The target is the putative Se/S carrier protein-like domain-containing protein from Anaerococcus.

Target sequence: MLGEDFVLFSFEKFEDPAAALDKLKNFDKARLIPLPPEIDAGCGYALRIREKDLTKALAILEESDYDGIFLMERDKNGRRVISSYVF

Starting nanobody, numbered sequentially along the chain: EVQLVESGGGVVQPGGSLRLSCAASGFTFSEYVMYWYRQAAGIERELIASILNRGVIYYVDSVKGRFTISRDNSENTMYLQMNSLRAEDTGLYYCAAKRPKPSFSSGVSAMDYWGQGTLVTVSS

Backbone model:
Amino acid sequence: MLGEDFVLFSFEKFEDPAAALDKLKNFDKARLIPLPPEIDAGCGYALRIREKDLTKALAILEESDYDGIFLMERDKNGRRVISSYVF
Amino acid sequence: EVQLVESGGGVVQPGGSLRLSCAASGFTFSEYVMYWYRQAAGIERELIASILNRGVIYYVDSVKGRFTISRDNSENTMYLQMNSLRAEDTGLYYCAAKRPKPSFSSGVSAMDYWGQGTLVTVSS
Repeated sequence: MLGEDFVLFSFEKFEDPAAALDKLKNFDKARLIPLPPEIDAGCGYALRIREKDLTKALAILEESDYDGIFLMERDKNGRRVISSYVF
Repeated sequence: EVQLVESGGGVVQPGGSLRLSCAASGFTFSEYVMYWYRQAAGIERELIASILNRGVIYYVDSVKGRFTISRDNSENTMYLQMNSLRAEDTGLYYCAAKRPKPSFSSGVSAMDYWGQGTLVTVSS
């Protein structure tokens, strides 16, 4: 069983992921990753955080800091599954 | 008109318990991430707990194991159960709400809402 689910933030502009990561620099396991092909966005990078940190991240990020929010989890076979985040 | 109204604050001895409530109106409660902040004298407002509908919950380390956040979407109310209270827990407790931008939504309001605060005093 995989340990943690992650949340991905998508972006429209290439400079926005680095700015968002800077706001979350103290978050454990937060980093930029190449945008997964499942996500259609203007920028080719996503910001990954642990799902358990999402509400804290949203208290720091403004709505203008990102474009979309996605859940990245593993199915029972260990395969990556990405879907729109349902609140 | 949006309202967040905190209640349940008061004076309690160390080791005691209080239950705070945050009653919400004027927005679709289930779509919002709900937060508790506290502000002690002379310091910045501190995020202490948060909850979203999917069950993702955060606590600051200083309250883990002592405080429990919960929400009741049918009553549009968030709660904070505070046990084993310490003098350091004294302060104004605020609820807040933020609507995150869903991946398929546009035109979502950028407004965050704040309650007025309820005072918790833990005195020896």

All structures here are predicted, and every statement about binding is computed from their interfaces rather than measured.

The first design combines R99Y, P100I and V108Y in the binder's CDR3. Beforehand, Arg99 grazes target Glu63, Pro100 rests against target Leu58 and Phe87, and Val108 makes no stable contact. Together, the substitutions are predicted to hinder binding. The variant cannot be placed reliably on the target, so its contacts are unknown and no single substitution can be blamed. The starting nanobody remains the working design.

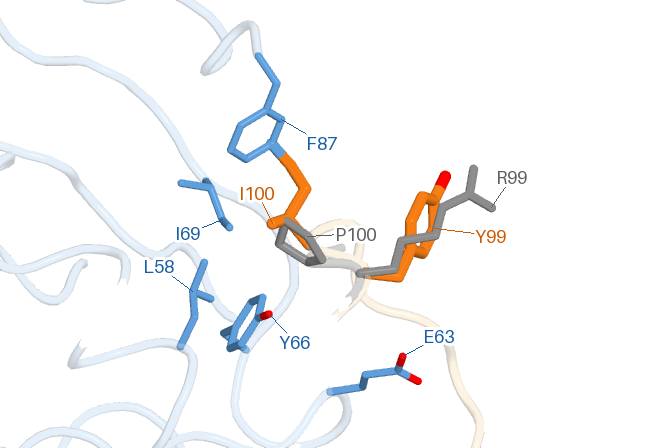
P100I and R99Y, with old side chains in gray, new ones in orange, and target Leu58, Glu63, Tyr66, Ile69 and Phe87 in blue. The close-ups each come from a single predicted structure, whose polar contacts are dashed; only those that persist from model to model count as bonds in the text.

F104P replaces a CDR3 phenylalanine that has no lasting contact with the target. When it is introduced, predicted affinity holds. The proline is equally uninvolved, which suggests that the position matters little in this version of the loop, and it is not kept.

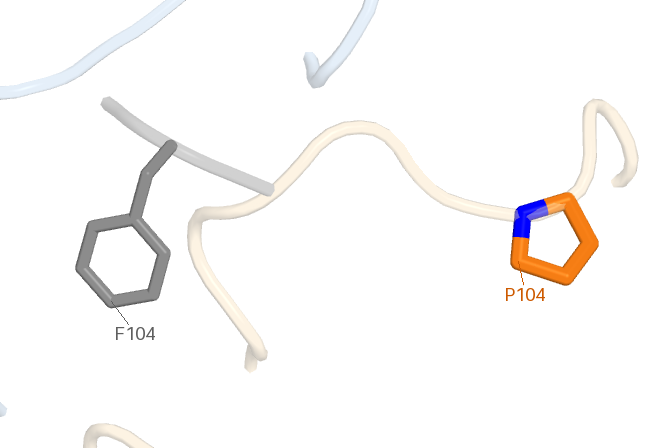
F104P, with the old binder laid onto the new pose and no target residue close enough to draw.

I57Y alters a CDR2 residue that only brushes target Lys52. Computed affinity is essentially flat. The tyrosine touches Lys52 just as lightly, so the larger ring appears to add little, although binder Leu52 gains a contact with target Tyr85. The working design is unchanged.

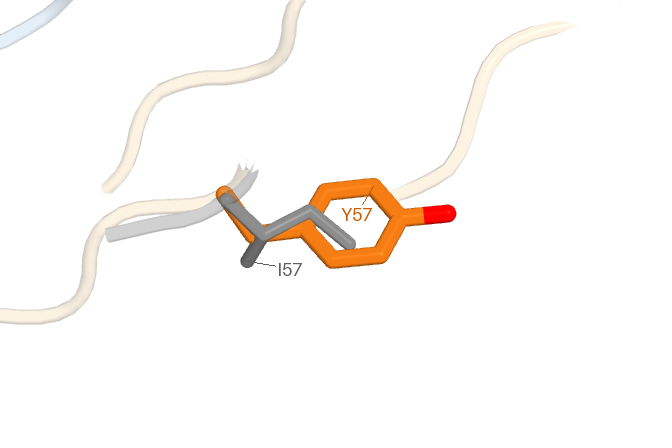
I57Y, with no target residue close enough to draw.

K98Y replaces a CDR3 lysine that lies against target Leu58 and hydrogen-bonds to the backbone of target Leu58 and Leu61. Predicted affinity is maintained. The tyrosine keeps the packing but loses both bonds. New contacts may compensate: binder Ser103 bonds to the backbone of target Ile69, binder Phe104 meets target Phe70, and the backbone of binder Ala110 bonds to target Glu63. The substitution is not adopted.

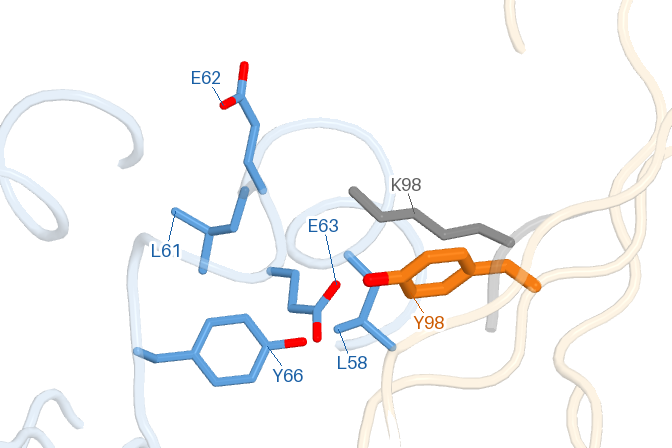
K98Y beside target Leu58, Leu61, Glu62, Glu63 and Tyr66.

S50H changes a CDR2 serine that both touches and hydrogen-bonds to target Thr55. The predicted outcome is a loss of affinity. No dependable model of the complex emerges, but a plausible explanation is that an imidazole ring cannot fit where the small hydroxyl meets the target helix. Ser50 stays.

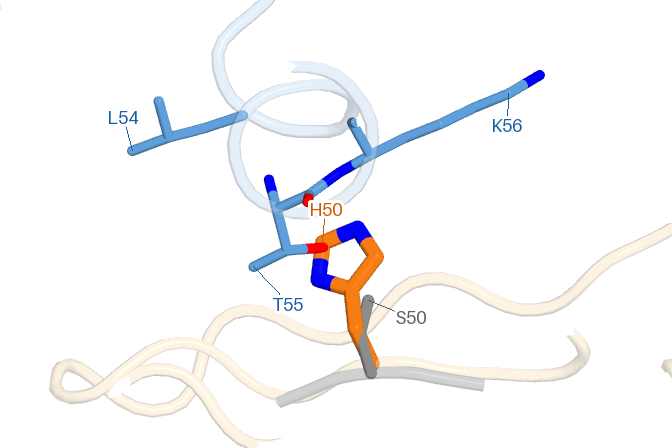
S50H laid onto the earlier design's pose, with target Leu54, Thr55 and Lys56.

S103P puts proline at a CDR3 position with no consistent target contact. Put simply, the binder is expected to stick about as tightly as before. Pro103 only skims target Glu63, apparently too little to matter, and the working design keeps its serine.

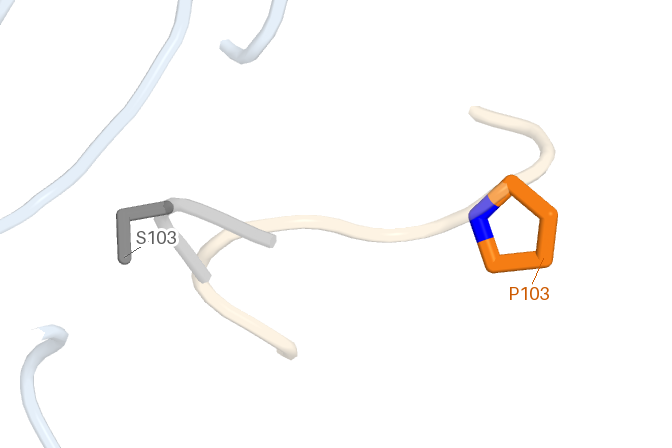
S103P, with the old binder laid onto the new pose and no target residue within drawing range.

D112F exchanges a CDR3 aspartate, which has no stable partner on the target, for phenylalanine. For this binder, the substitution is predicted to help binding. Phe112 packs against target Ala59, and binder Ala110 now reaches target Glu63. The ring probably covers a small nonpolar patch on the helix that a carboxylate would suit poorly. D112F enters the working design.

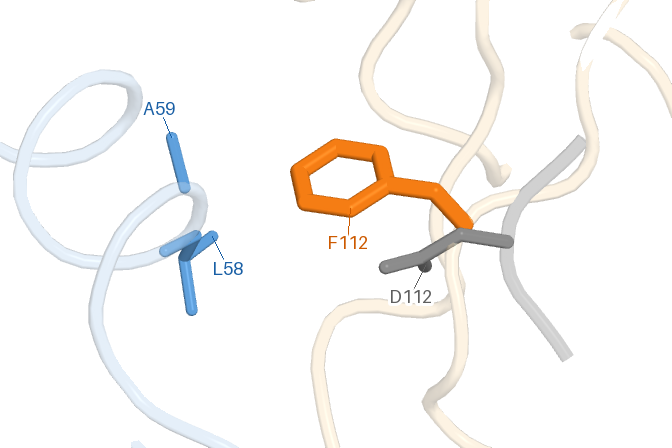
D112F beside target Leu58 and Ala59.

The next design combines P102L, F104P and A110S in CDR3. Beforehand, Pro102 grazes target Asp67, Phe104 has no steady contact, and Ala110 lies against target Glu63. With all three in place, predicted affinity rises. Leu102 packs against target Ile69 and Phe87, Pro104 meets target Asp67, and Ser110 keeps the Glu63 contact while adding a hydrogen bond through its own backbone. Leucine plausibly suits its two hydrophobic partners, but this comparison cannot divide the credit. All three substitutions are carried forward.

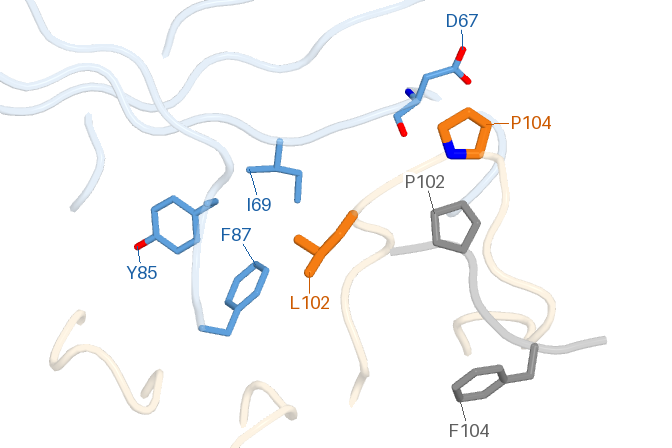
P102L and F104P, with the old binder laid onto the new pose, beside target Asp67, Ile69, Tyr85 and Phe87.

S109N modifies a CDR3 serine in glancing contact with target Glu63. Modelled affinity stays level. The asparagine remains just as peripheral, and a new backbone-to-backbone hydrogen bond between binder Leu102 and target Ile69 brings no evident benefit. The substitution is set aside.

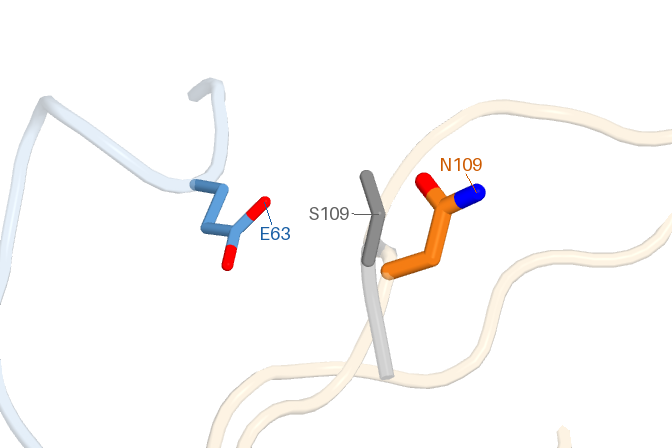
S109N beside target Glu63.

P100V replaces the CDR3 proline that sits against target Leu58 and Phe87. Predicted affinity is preserved. Valine keeps both contacts, while binder Leu102 gains one with target Tyr85 and binder Ser110 bonds to the backbone of target Glu63. A compact nonpolar side chain seems sufficient here, though the larger isoleucine remains untested on its own. The working design retains Pro100.

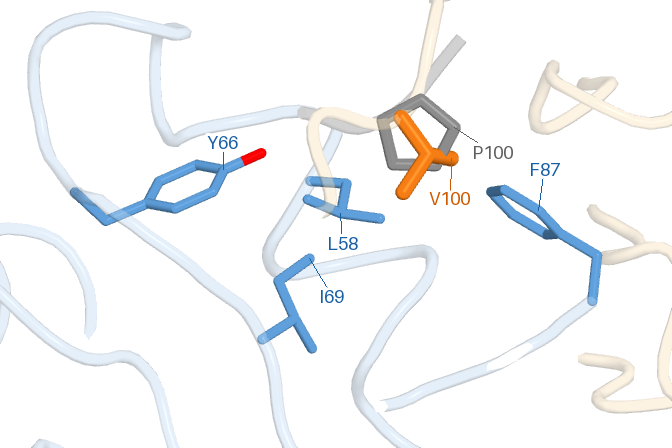
P100V among target Leu58, Tyr66, Ile69 and Phe87.

S106F places an aromatic ring where a CDR3 serine lightly touches target Glu63. The prediction is a loss of affinity. Phe106 finds no stable partner, binder Pro104 leaves target Asp67, and the backbone of binder Ser110 loses its bond to Glu63. The added bulk may reshape the loop, and the substitution is dropped.

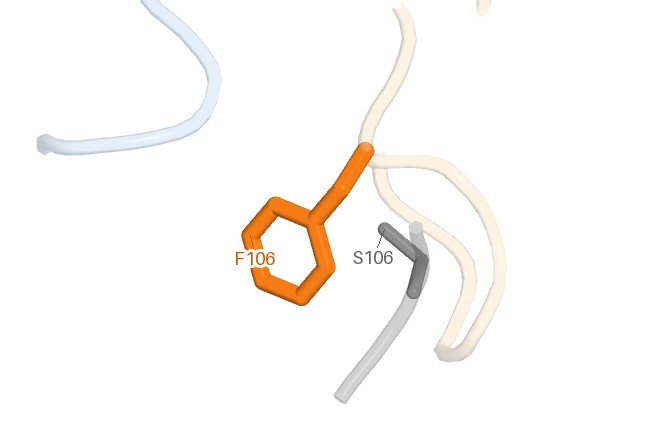
S106F, with the old binder laid onto the new pose and no target residue near enough to show.

S106R gives the same serine, at the edge of target Glu63, a long and positively charged replacement. The binder is expected to stick less tightly. Arginine forms no salt bridge or other lasting contact, and the bond from binder Ser110 to Glu63 again disappears. Two chemically different large residues thus have a similar effect, suggesting that the loop needs a small one here. Ser106 stays.

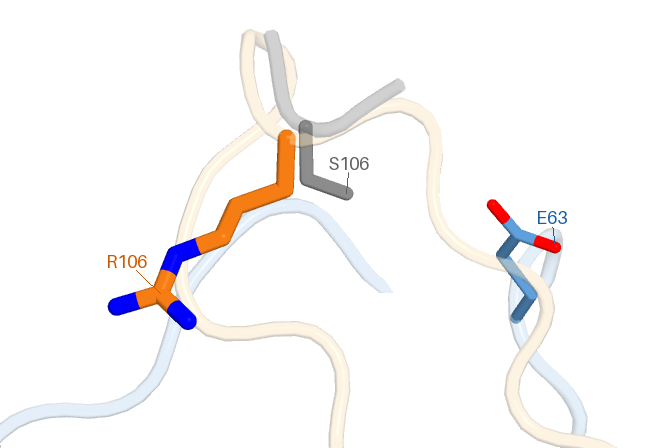
S106R beside target Glu63.

K101Y replaces a CDR3 lysine that lies along target Glu63, Tyr66 and Asp67 and hydrogen-bonds to the backbone of the first two. This substitution is predicted to hinder binding. Tyr101 still touches Glu63 and Tyr66 and keeps a main-chain bond to Tyr66, but the side-chain bonds and the Asp67 contact are gone. Added packing of binder Leu52 and Lys98 on target Thr55 and Leu58, respectively, does not make up the difference. Lysine's ammonium group probably suits this acidic, carbonyl-rich site better, and Lys101 is retained.

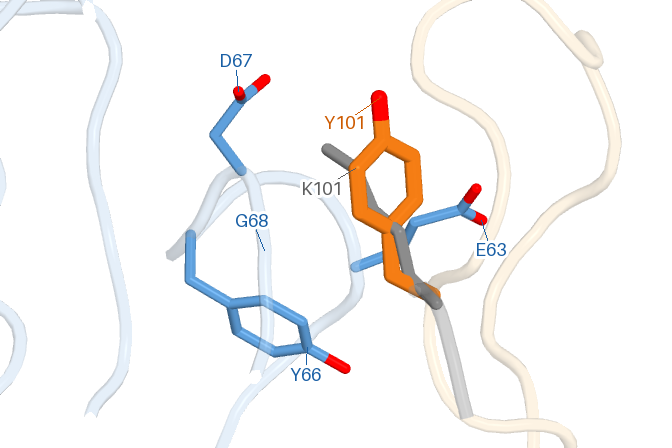
K101Y beside target Glu63, Tyr66, Asp67 and Gly68.

S109K introduces a positive charge where the binder's serine brushes target Glu63. With lysine in place, predicted affinity holds. Binder Leu52 gains a contact with target Thr55, but Lys109 only grazes Glu63 and forms no salt bridge. Mere proximity to an opposite charge appears insufficient, and the working design is unchanged.

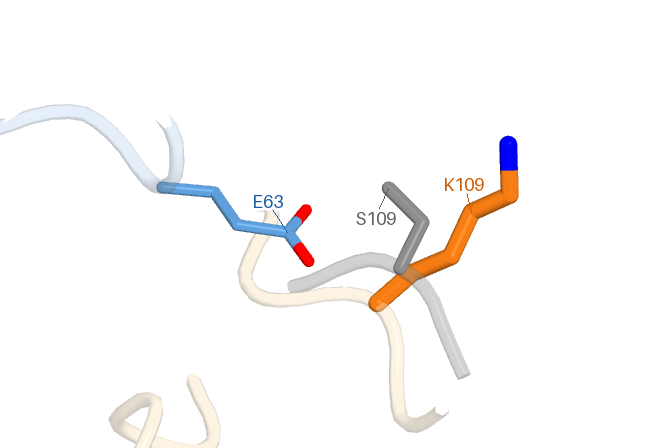
S109K beside target Glu63.

P104F restores the binder's original phenylalanine in place of the proline that rests on target Asp67. Computed affinity goes down. Phe104 makes no steady contact, and the reversal isolates a contribution from proline within the earlier triple substitution. Because F104P is neutral in the starting nanobody, its value probably depends on the loop shape set by the other adopted substitutions. Pro104 is kept.

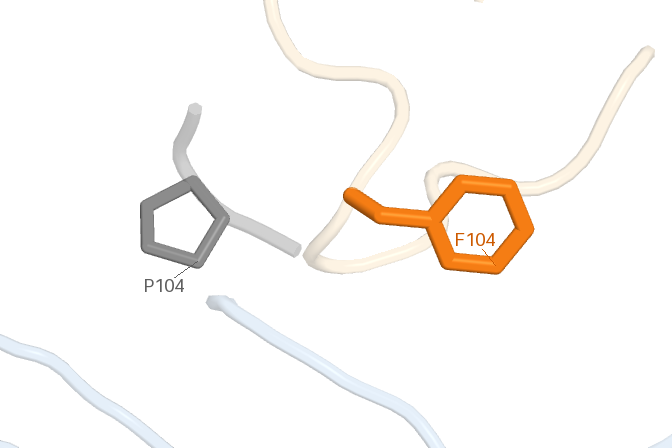
P104F, with the old binder laid onto the new pose and no target residue close enough to draw.

K98Y is now applied to the current working design, where Lys98 still hydrogen-bonds to the backbone of target Leu58 and Leu61. Predicted affinity worsens. Tyrosine trades those bonds for packing on Leu58, and binder Tyr35 loses its bond to the backbone of target Ala59. No offsetting contacts appear this time, perhaps because the altered CDR3 has less scope to compensate. Lys98 remains.

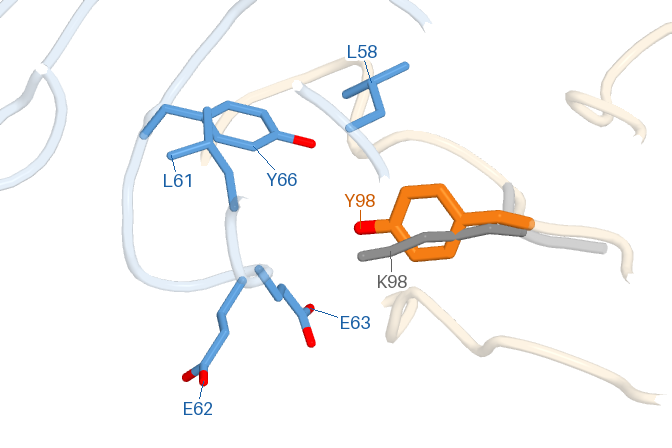
K98Y with target Leu58, Leu61, Glu62, Glu63 and Tyr66.

G55R adds a long basic side chain at a CDR2 glycine that has no stable target contact. The predicted outcome is a gain of affinity. Arg55 forms a salt bridge with target Glu51, while binder Arg54 gives up its own bridge to that residue and its packing on target Tyr85. Binder Leu102 also gains a backbone-to-backbone bond with target Ile69, although that bond accompanies the neutral S109N too. Position 55 may offer a better approach to Glu51, but the contacts alone do not settle the reason. G55R joins the working design.

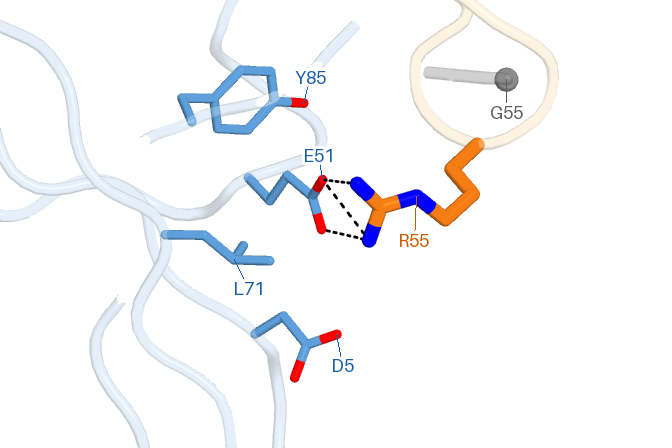
G55R with target Asp5, Glu51, Leu71 and Tyr85.

Y35Q replaces a CDR1 tyrosine that packs against target Thr55 and Ala59 and hydrogen-bonds to the backbone of both. The binder is expected to stick far less tightly. Glutamine scarcely reaches either residue, and binder Phe112 loses its contact with Ala59. Binder Val33 and Leu52 pick up target Phe87 and Leu54, respectively, without rescuing the design. The tyrosine ring likely holds its hydroxyl against the helix and helps seat Phe112, so a shorter, flexible polar group is a poor substitute. Tyr35 is retained.

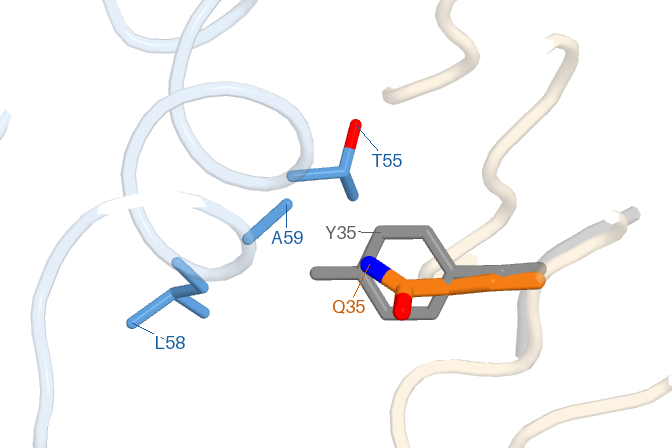
Y35Q beside target Thr55, Leu58 and Ala59.

The best design overall carries G55R, P102L, F104P, A110S and D112F. It is predicted to bind far better than the starting nanobody, and its interface is modelled with confidence.

Final sequence: EVQLVESGGGVVQPGGSLRLSCAASGFTFSEYVMYWYRQAAGIERELIASILNRRVIYYVDSVKGRFTISRDNSENTMYLQMNSLRAEDTGLYYCAAKRPKLSPSSGVSSMFYWGQGTLVTVSS

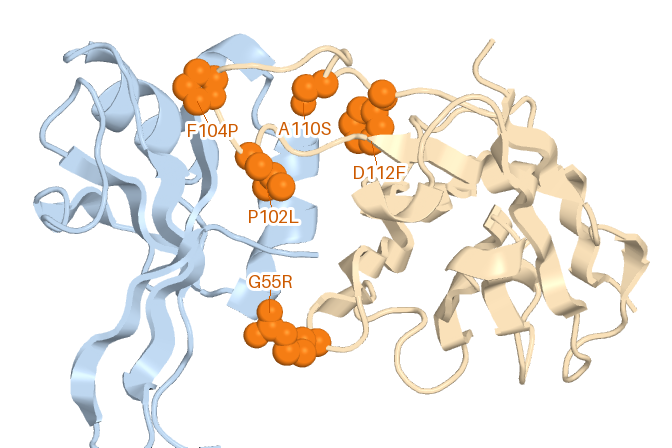
The final complex, with the target in pale blue, the binder in pale orange and side chains that differ from the start as orange spheres.

The predictions favor a binder that combines hydrogen bonds to the target's backbone with close nonpolar packing. Along the helical stretch bearing target Thr55 and Ala59, this means tyrosine at binder position 35, a small hydroxyl side chain at 50 and a hydrophobic ring at 112. Lysines at binder positions 98 and 101 supply bonds to the target backbone between Leu58 and Tyr66, and in the final complex Lys101 also forms a salt bridge with target Asp67. An arginine at binder position 55 pairs with target Glu51.

The hydrophobic surface formed by target Leu58, Ile69 and Phe87 accepts proline or valine at binder position 100 and leucine at 102. That leucine and binder Ser110 belong to a favored combination, but neither is tested alone. In this form of CDR3, the predictions prefer proline at 104 and a small residue at 106, whereas the substitutions tried at binder positions 57, 103 and 109 make little difference.

The predictions disfavor enlarging binder Ser50 or Ser106, exchanging either anchoring lysine for tyrosine in the remodelled loop and, most strongly, giving up binder Tyr35 for glutamine. They reward added positive charge only where it forms a salt bridge, and they indicate that a substitution that is neutral in one design can matter once its neighbors change.